Student: What are we starting from, and how does it sit?

Tutor: The target is a response regulator transcription factor from an unclassified Roseateles, possibly just one domain of it. The binder is a 94-residue minibinder. Every structure and binding outcome here is computed, and none is measured.

Target: MASVIVIDEDEPVRALLAEWLAAAGHDVVLAQRGASGGGTAVALVVIDLPRPRERGAALLAPLRVAWPGVRIVGLSTQLRASLPPGSPLLRELGLARLLAKPCTRAELLAAVDAALHPR

Starting binder: NDEEIDAKIKKEIEELNAELVELEAKVAAAEAEGDEEELEELRKKLEKLLRKIKKKYAEVEKIKYSNKKKMIIRKTYLKMLIQHTERRIRNLDN

Backbone model:
């Protein structure tokens, strides 16, 4: 199973997302702020993006440096609904998916599976 | 005993999540057909589900978990379901 990093400043939310992903069989790694990527192979990042249009590029840039080519699923409280695949914002930010937060377990797992197994 | 209590709570929360997923599928179908009468019925079912989720949240707050991290995770799950259901209801009203 792919290694997945969960980044969310709200610890209970981070723990919940990790619990969902681990139960589905993913190898979940919780990245510490400022930690190097040493010794960790990462296929996917799940990251909280509070203001994706305004601040998304700045928040995502360090991930691209740490893990070039990594696939990213975003979550945001700012969205009323998750963005459909093919939305221009996904391409502009380089996101595989961007989900409205709060999301259900089923929504998260489907987005992660789609990101890991693109058509 | 704490493990048995948590397992029951976890199962109950998963059942509430499953009910929500089923209702959302029905909402999507009714929206695609423009069936406003069905959408109003589904709105009422979402409101009933919201009350069930809120009741479960209050129940979890009363449980004396020895592992408070587990309690916080269960409450967080229920809070996310509450917020999601409230958002869906608001979207149907607008």
């Amino acid at each position: 199973m792919a290694s997945v990093i969960v980044i969310d400043e709200d610890e209970p939310v981070r723990a919940l997302l990790a619990e969902w992903l681990a139960a589905a069989g993913h190898d979940v790694v919780l990245a510490q702020r400022g930690a190097s990527g040493g010794g960790t192979a990462v296929a996917l990042v799940v990251i909280d993006l509070p203001r994706p249009r305004e601040r998304g590029a700045a928040l995502l840039a360090p991930l691209r440096v740490a893990w070039p080519g990594v696939r990213i699923v975003g979550l945001s409280t700012q969205l009323r609904a998750s963005l459909p695949p093919g939305s221009p914002l996904l391409r502009e930010l380089g996101l595989a998916r961007l989900l409205a937060k709060p999301c259900t377990r089923a929504e998260l797992l489907a987005a992660v599976d789609a990101a890991l197994h693109p058509r | 005993n704490d493990e048995e209590i948590d397992a029951k709570i976890k199962k109950e929360i998963e059942e509430l999540n499953a009910e929500l997923v089923e209702l959302e599928a029905k909402v999507a179908a009714a929206e695609a057909e423009g069936d406003e009468e069905e959408l109003e019925e589904l709105r009422k079912k979402l409101e009933k589900l919201l009350r069930k989720i809120k009741k479960k949240y209050a129940e979890v707050e009363k449980i004396k978990y020895s592992n408070k991290k587990k309690m916080i995770i269960r409450k967080t799950y229920l809070k996310m379901l509450i917020q999601h259901t409230e958002r869906r209801i608001r979207n149907l009203d607008n």

The binder's third helix runs along the target. Ile72, Ile73, Thr76, Tyr77 and Met80 cover a largely nonpolar helical patch of target Pro12, Val13, Ala15, Leu16 and Trp20, while Arg74 forms a salt bridge with target Glu19. Further along, Met80, Gln83, His84 and Arg87 meet the target loop around Pro102.

Student: What happens with Tyr77 to Trp in the binder?

Tutor: Predicted binding is about the same. Tyrosine rests against target Leu16 and Trp20. Tryptophan keeps those contacts and also reaches target Arg105, so the larger ring seems to fit without adding much. Tyr77 stays.

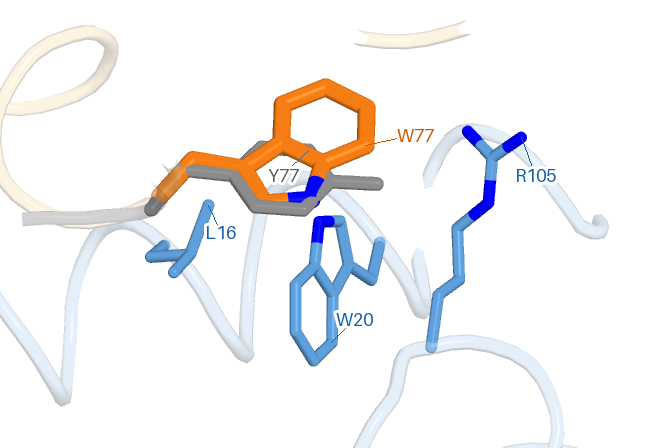
Tyr77 to Trp by target Leu16, Trp20 and Arg105, with the old side chain gray, the new one orange and target residues blue. These views use one predicted model apiece and draw its polar contacts as dashes; the text counts only contacts that most of the models share.

Student: And Glu24 to Asn with Tyr77 to Leu?

Tutor: Predicted binding is weaker. Asparagine removes a negative charge near target Glu107, while leucine replaces the ring lying against Leu16 and Trp20. The variant has no reliable placement, so its contacts are unknown. Losing the ring may be the cost, but the substitutions are not separated.

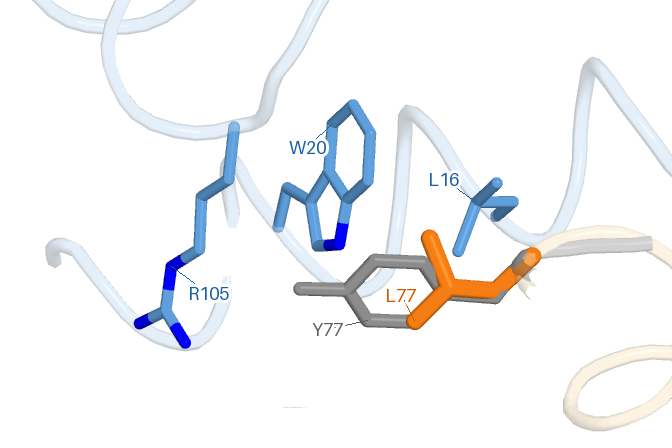
Tyr77 to Leu, with target Leu16, Trp20 and Arg105.

Student: What about Glu14 to Met with Gln83 to Phe?

Tutor: The pair is predicted to destabilize the complex. Glu14 only grazes target Arg105, and Gln83 leans on target Pro102. Both become nonpolar, but the binder's position is now too uncertain to show which matters.

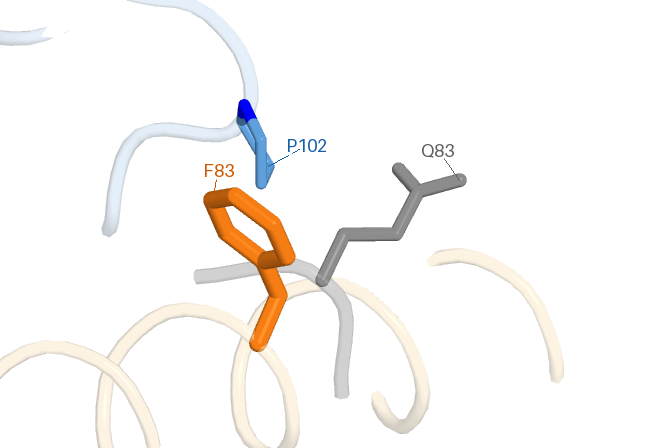
Gln83 to Phe beside target Pro102.

Student: How does Met80 to Ala fare?

Tutor: It is a predicted loss, with no dependable binding arrangement. Methionine spans target Leu16 and Pro102, linking the helical patch to the loop. Alanine is probably too short to fill that space.

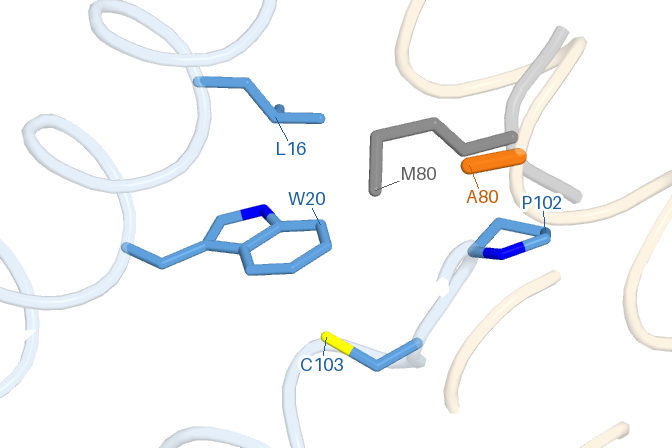
Met80 to Ala among target Leu16, Trp20, Pro102 and Cys103.

Student: Suppose we take Thr76 to Ile and Tyr77 to Met.

Tutor: The modelled interface deteriorates, and the docking becomes uncertain. Thr76 sits against target Pro12 and Val13, where isoleucine adds bulk, and methionine removes the ring beside Leu16 and Trp20. Either could be responsible.

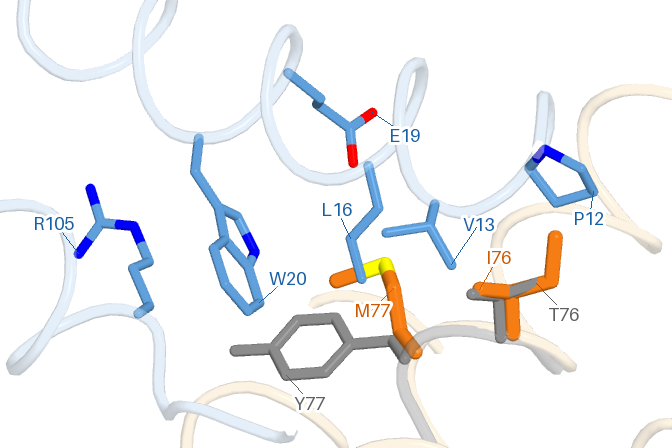
Thr76 to Ile and Tyr77 to Met, overlaid on the earlier design's pose, near target Pro12, Val13, Leu16 and Trp20.

Student: And Glu14 to Tyr with Gln83 to Met?

Tutor: Predicted affinity is lower, again without a trustworthy placement. Like the earlier pair at these positions, this removes an acid near target Arg105 and puts a sizeable nonpolar group by Pro102. The effects cannot be separated, and the starting design remains the best design so far.

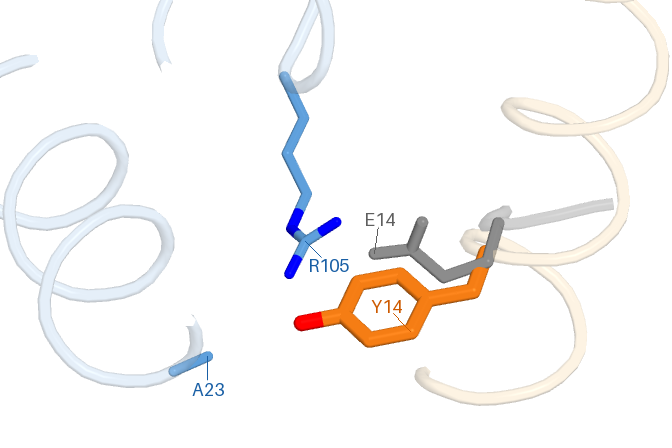
Glu14 to Tyr near target Ala23 and Arg105.

Student: What comes of Gln83 to Gly with His84 to Phe?

Tutor: Predicted binding is stronger. Glycine gives up most of the contact with target Pro102. Histidine hydrogen-bonded to the Pro102 backbone and touched Thr104, whereas phenylalanine lies against Cys103 and Thr104. Elsewhere, binder Asn91 gains a hydrogen bond to the backbone of target Arg80, and binder Glu24 is no longer close to the like-charged Glu107. A nonpolar ring may suit this loop, though neither substitution can take the credit alone. Both carry forward in the best design so far.

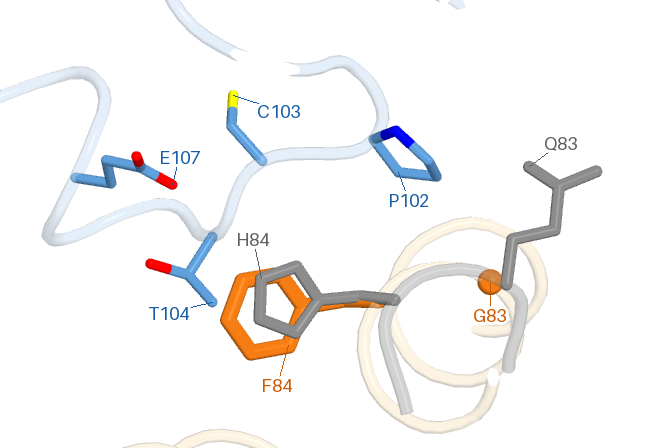
Gln83 to Gly and His84 to Phe, with target Pro102, Cys103, Thr104 and Glu107.

Student: From there, what about Tyr77 to Arg with Phe84 to Ala?

Tutor: That is a large predicted loss, and the binder finds no convincing position. It gives up the ring against target Leu16 and Trp20 and the ring against Cys103 and Thr104, which plausibly loosens its hold on both regions.

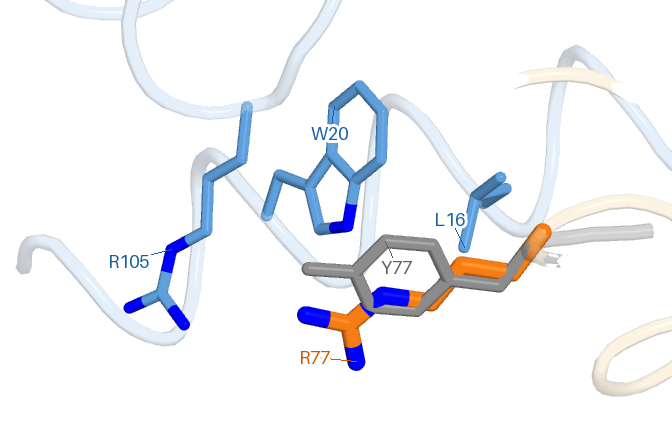
Tyr77 to Arg by target Leu16, Trp20 and Arg105.

Student: And Thr76 to Leu alone?

Tutor: Predicted affinity is much lower. Threonine now nestles among target Pro12, Val13 and Leu16, while the leucine variant cannot be placed reliably. Those neighbors are nonpolar, so the likely problem is size or shape, which would also fit the earlier isoleucine variant.

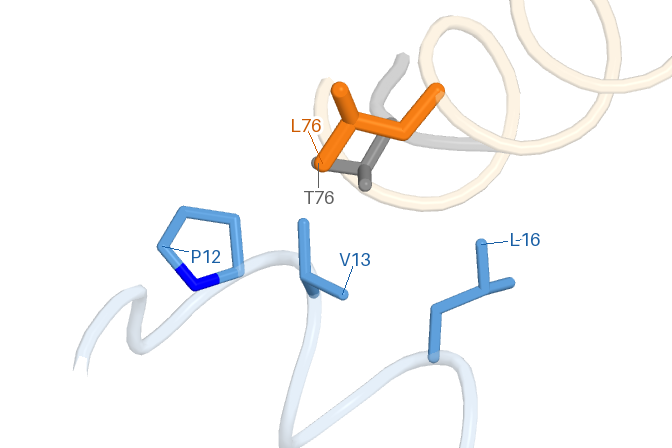
Thr76 to Leu among target Pro12, Val13 and Leu16.

Student: What does Asn17 to Asp do?

Tutor: The modelled interface improves greatly. Asparagine, on the binder's first helix, only brushes target Arg105. Aspartate brushes Arg105 and Thr104, and binder Thr76 loses its contact with Leu16. These small shifts do not explain so large a change, although attraction between the new negative charge and Arg105 is plausible. Asp17 joins the best design so far.

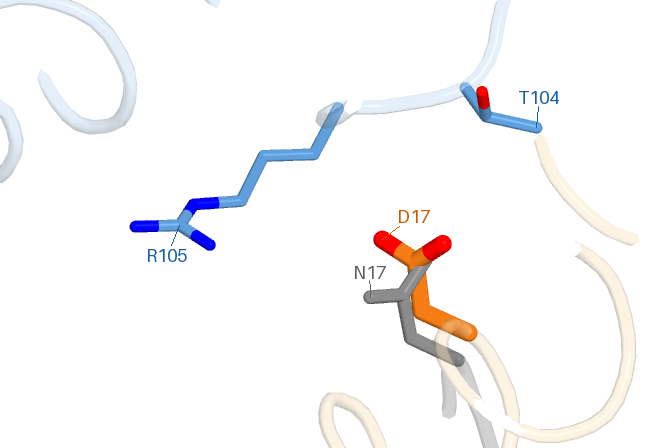
Asn17 to Asp near target Thr104 and Arg105.

Student: What about Tyr77 to Arg by itself?

Tutor: Predicted binding is far weaker. Arginine still lies against target Leu16 and Trp20, but it brings a positive charge close to target Arg105. Repulsion and the missing aromatic ring may both contribute. Here the substitution is costly even with Phe84 in place.

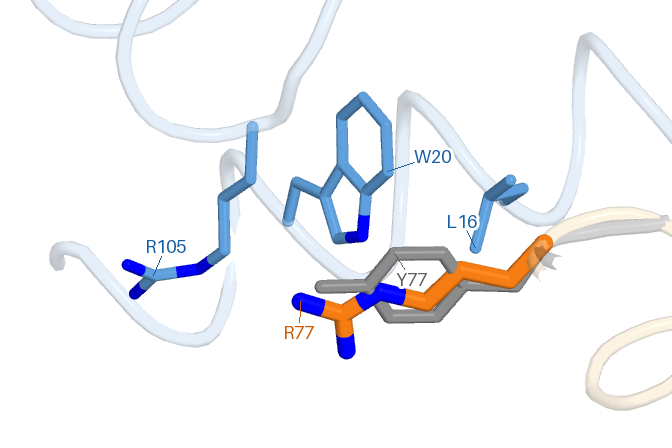
Tyr77 to Arg, with target Leu16, Trp20 and Arg105.

Student: And Arg87 to Gln with Asn91 to Phe?

Tutor: Together they are predicted to destabilize the complex. Arg87 touches target Ala100 and hydrogen-bonds to the Pro102 backbone, while glutamine merely rests on Pro102. Asn91 hydrogen-bonds to the backbone of target Arg80, while phenylalanine makes no lasting contact. Exposed backbone favors polar partners, so losing these bonds is a likely cause.

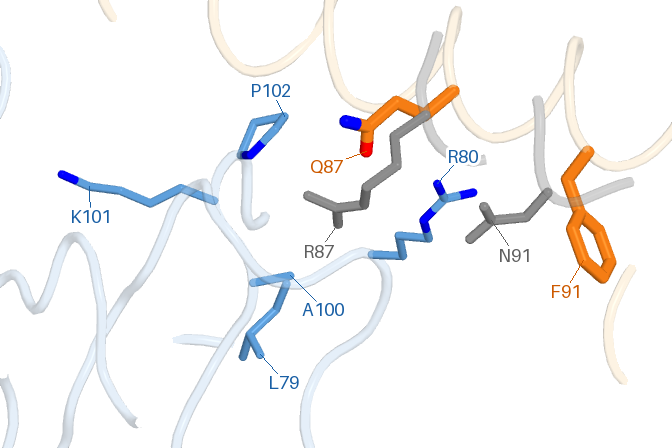
Arg87 to Gln and Asn91 to Phe near target Leu79, Arg80, Ala100, Lys101 and Pro102.

Student: How does Met80 to Phe turn out?

Tutor: It is a predicted gain. In the best design so far, methionine touches target Leu16, Trp20 and Pro102. Phenylalanine keeps these and adds Val13, Lys101 and Cys103, and binder Thr76 regains Leu16. The broad ring appears to fill the space between helix and loop more fully, consistent with the loss for alanine. Phe80 is kept.

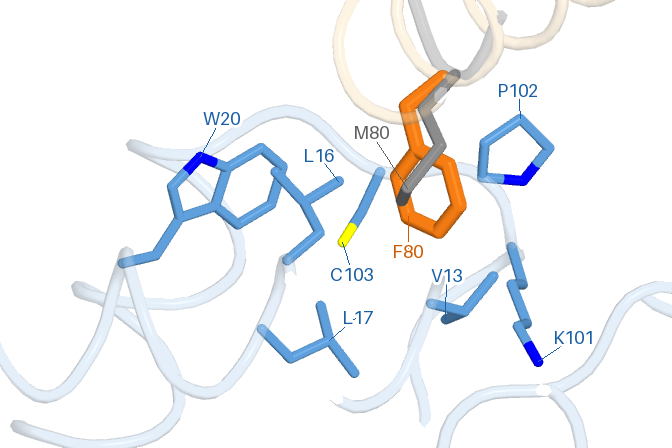
Met80 to Phe among target Val13, Leu16, Leu17, Trp20, Lys101, Pro102 and Cys103.

Student: What about Ile72 to Leu with Phe84 to Asn?

Tutor: Predicted affinity is lower. Leucine touches target Pro12 as isoleucine does. Asparagine keeps Thr104 and swaps the ring's packing against Cys103 for hydrogen bonds to the Pro102 and Cys103 backbone. Binder Arg88 gains a salt bridge with target Glu107, but binder Val21 loses Thr104, and Arg87 loses its packing with target Arg80 and Ala100. The new polar contacts apparently do not repay the lost packing, though a cost from leucine is not excluded.

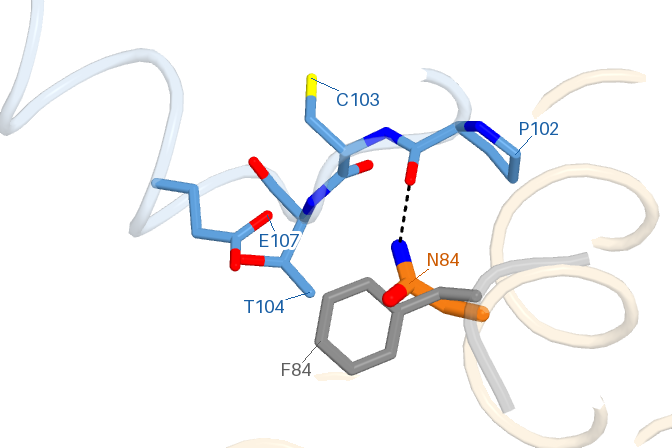
Phe84 to Asn beside target Pro102, Cys103, Thr104 and Glu107.

Student: And Ile63 to Thr with Thr85 to Ala?

Tutor: Predicted binding is essentially unchanged. Position 63 lies in a binder loop and 85 on the third helix, and neither makes sustained contact with the target before or after. The pair is not kept.

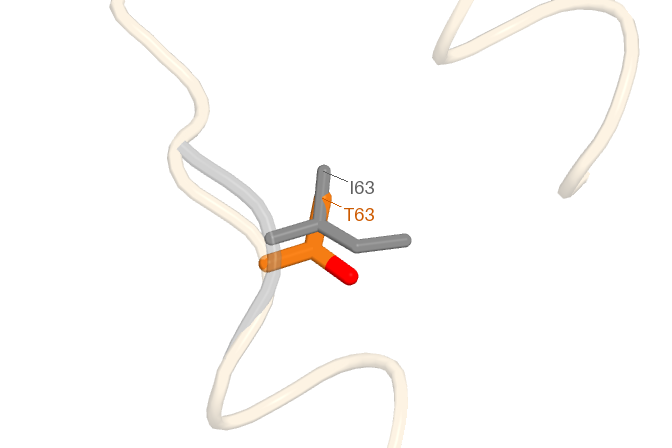
Ile63 to Thr, with no target residue near enough to draw.

Student: What follows from Lys11 to Ala with Ile72 to Thr?

Tutor: The modelled interface holds about level. Position 11, on the first helix, has no steady contact either way. Threonine still meets target Pro12, suggesting that position 72 tolerates a smaller, more polar side chain. Neither is carried forward.

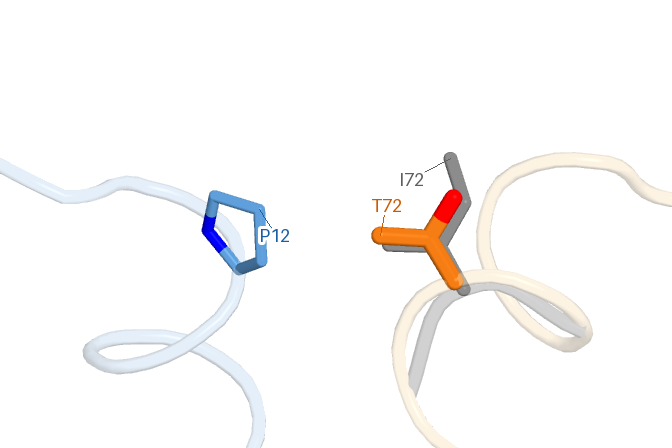
Ile72 to Thr against target Pro12.

Student: And Ser66 to Lys?

Tutor: Predicted affinity hardly moves. Neither side chain engages the target from this binder loop. Binder Asn91 picks up some packing against target Arg80, with no evident benefit, so Ser66 stays.

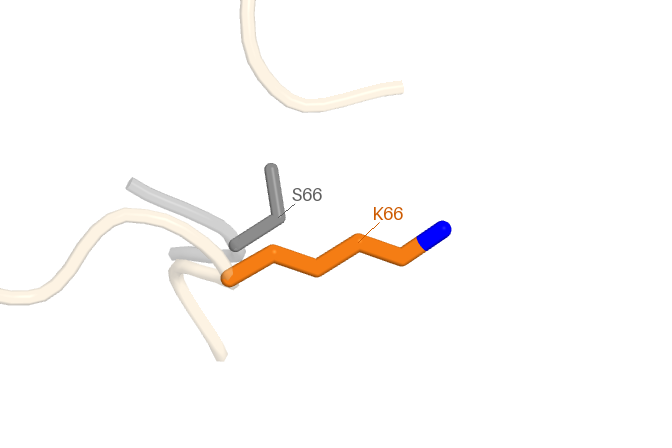
Ser66 to Lys, with no target residue within drawing range.

Student: Which design is best overall?

Tutor: The one combining Asn17 to Asp, Met80 to Phe, Gln83 to Gly and His84 to Phe. Its predicted binding is far stronger than the starting design's, and its interface is modelled with confidence.

Final binder: NDEEIDAKIKKEIEELDAELVELEAKVAAAEAEGDEEELEELRKKLEKLLRKIKKKYAEVEKIKYSNKKKMIIRKTYLKFLIGFTERRIRNLDN

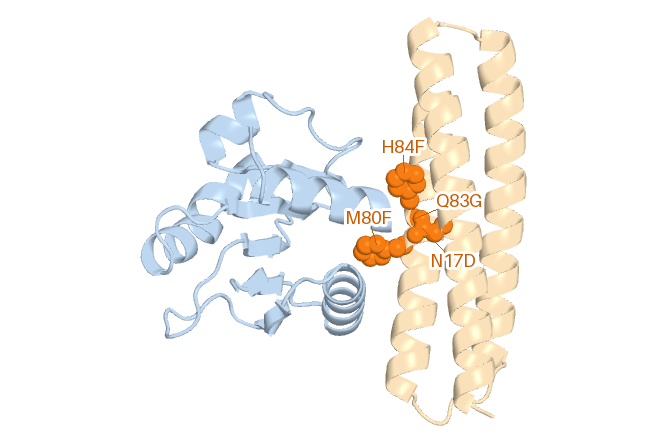
The whole final complex, with the target pale blue, the binder pale orange and side chains that differ from the start as orange spheres.

Student: So what does this target want from a binder?

Tutor: The predictions favor a helix with aromatic side chains at its center: tyrosine or tryptophan at 77 against target Leu16 and Trp20, and phenylalanine at 80 between the target's helix and its Pro102 loop. They also favor phenylalanine at 84 against Cys103 and Thr104, adopted together with glycine at 83. Position 76 seems to need something compact like threonine, while 72 is more forgiving.

Around that core, the favored design has Arg87 and Asn91 hydrogen-bonding to target backbone, and a negative charge at 17 near target Arg105. Binder Ile73 against Ala15 and Leu16, Arg74 paired with Glu19, and Val21 against Thr104 complete the interface, though they are never varied.

The predictions argue against arginine at 77, leucine at 76 and alanine at 80. Less directly, they discourage trading away the ring at 84 or the backbone hydrogen bonds from 87 and 91.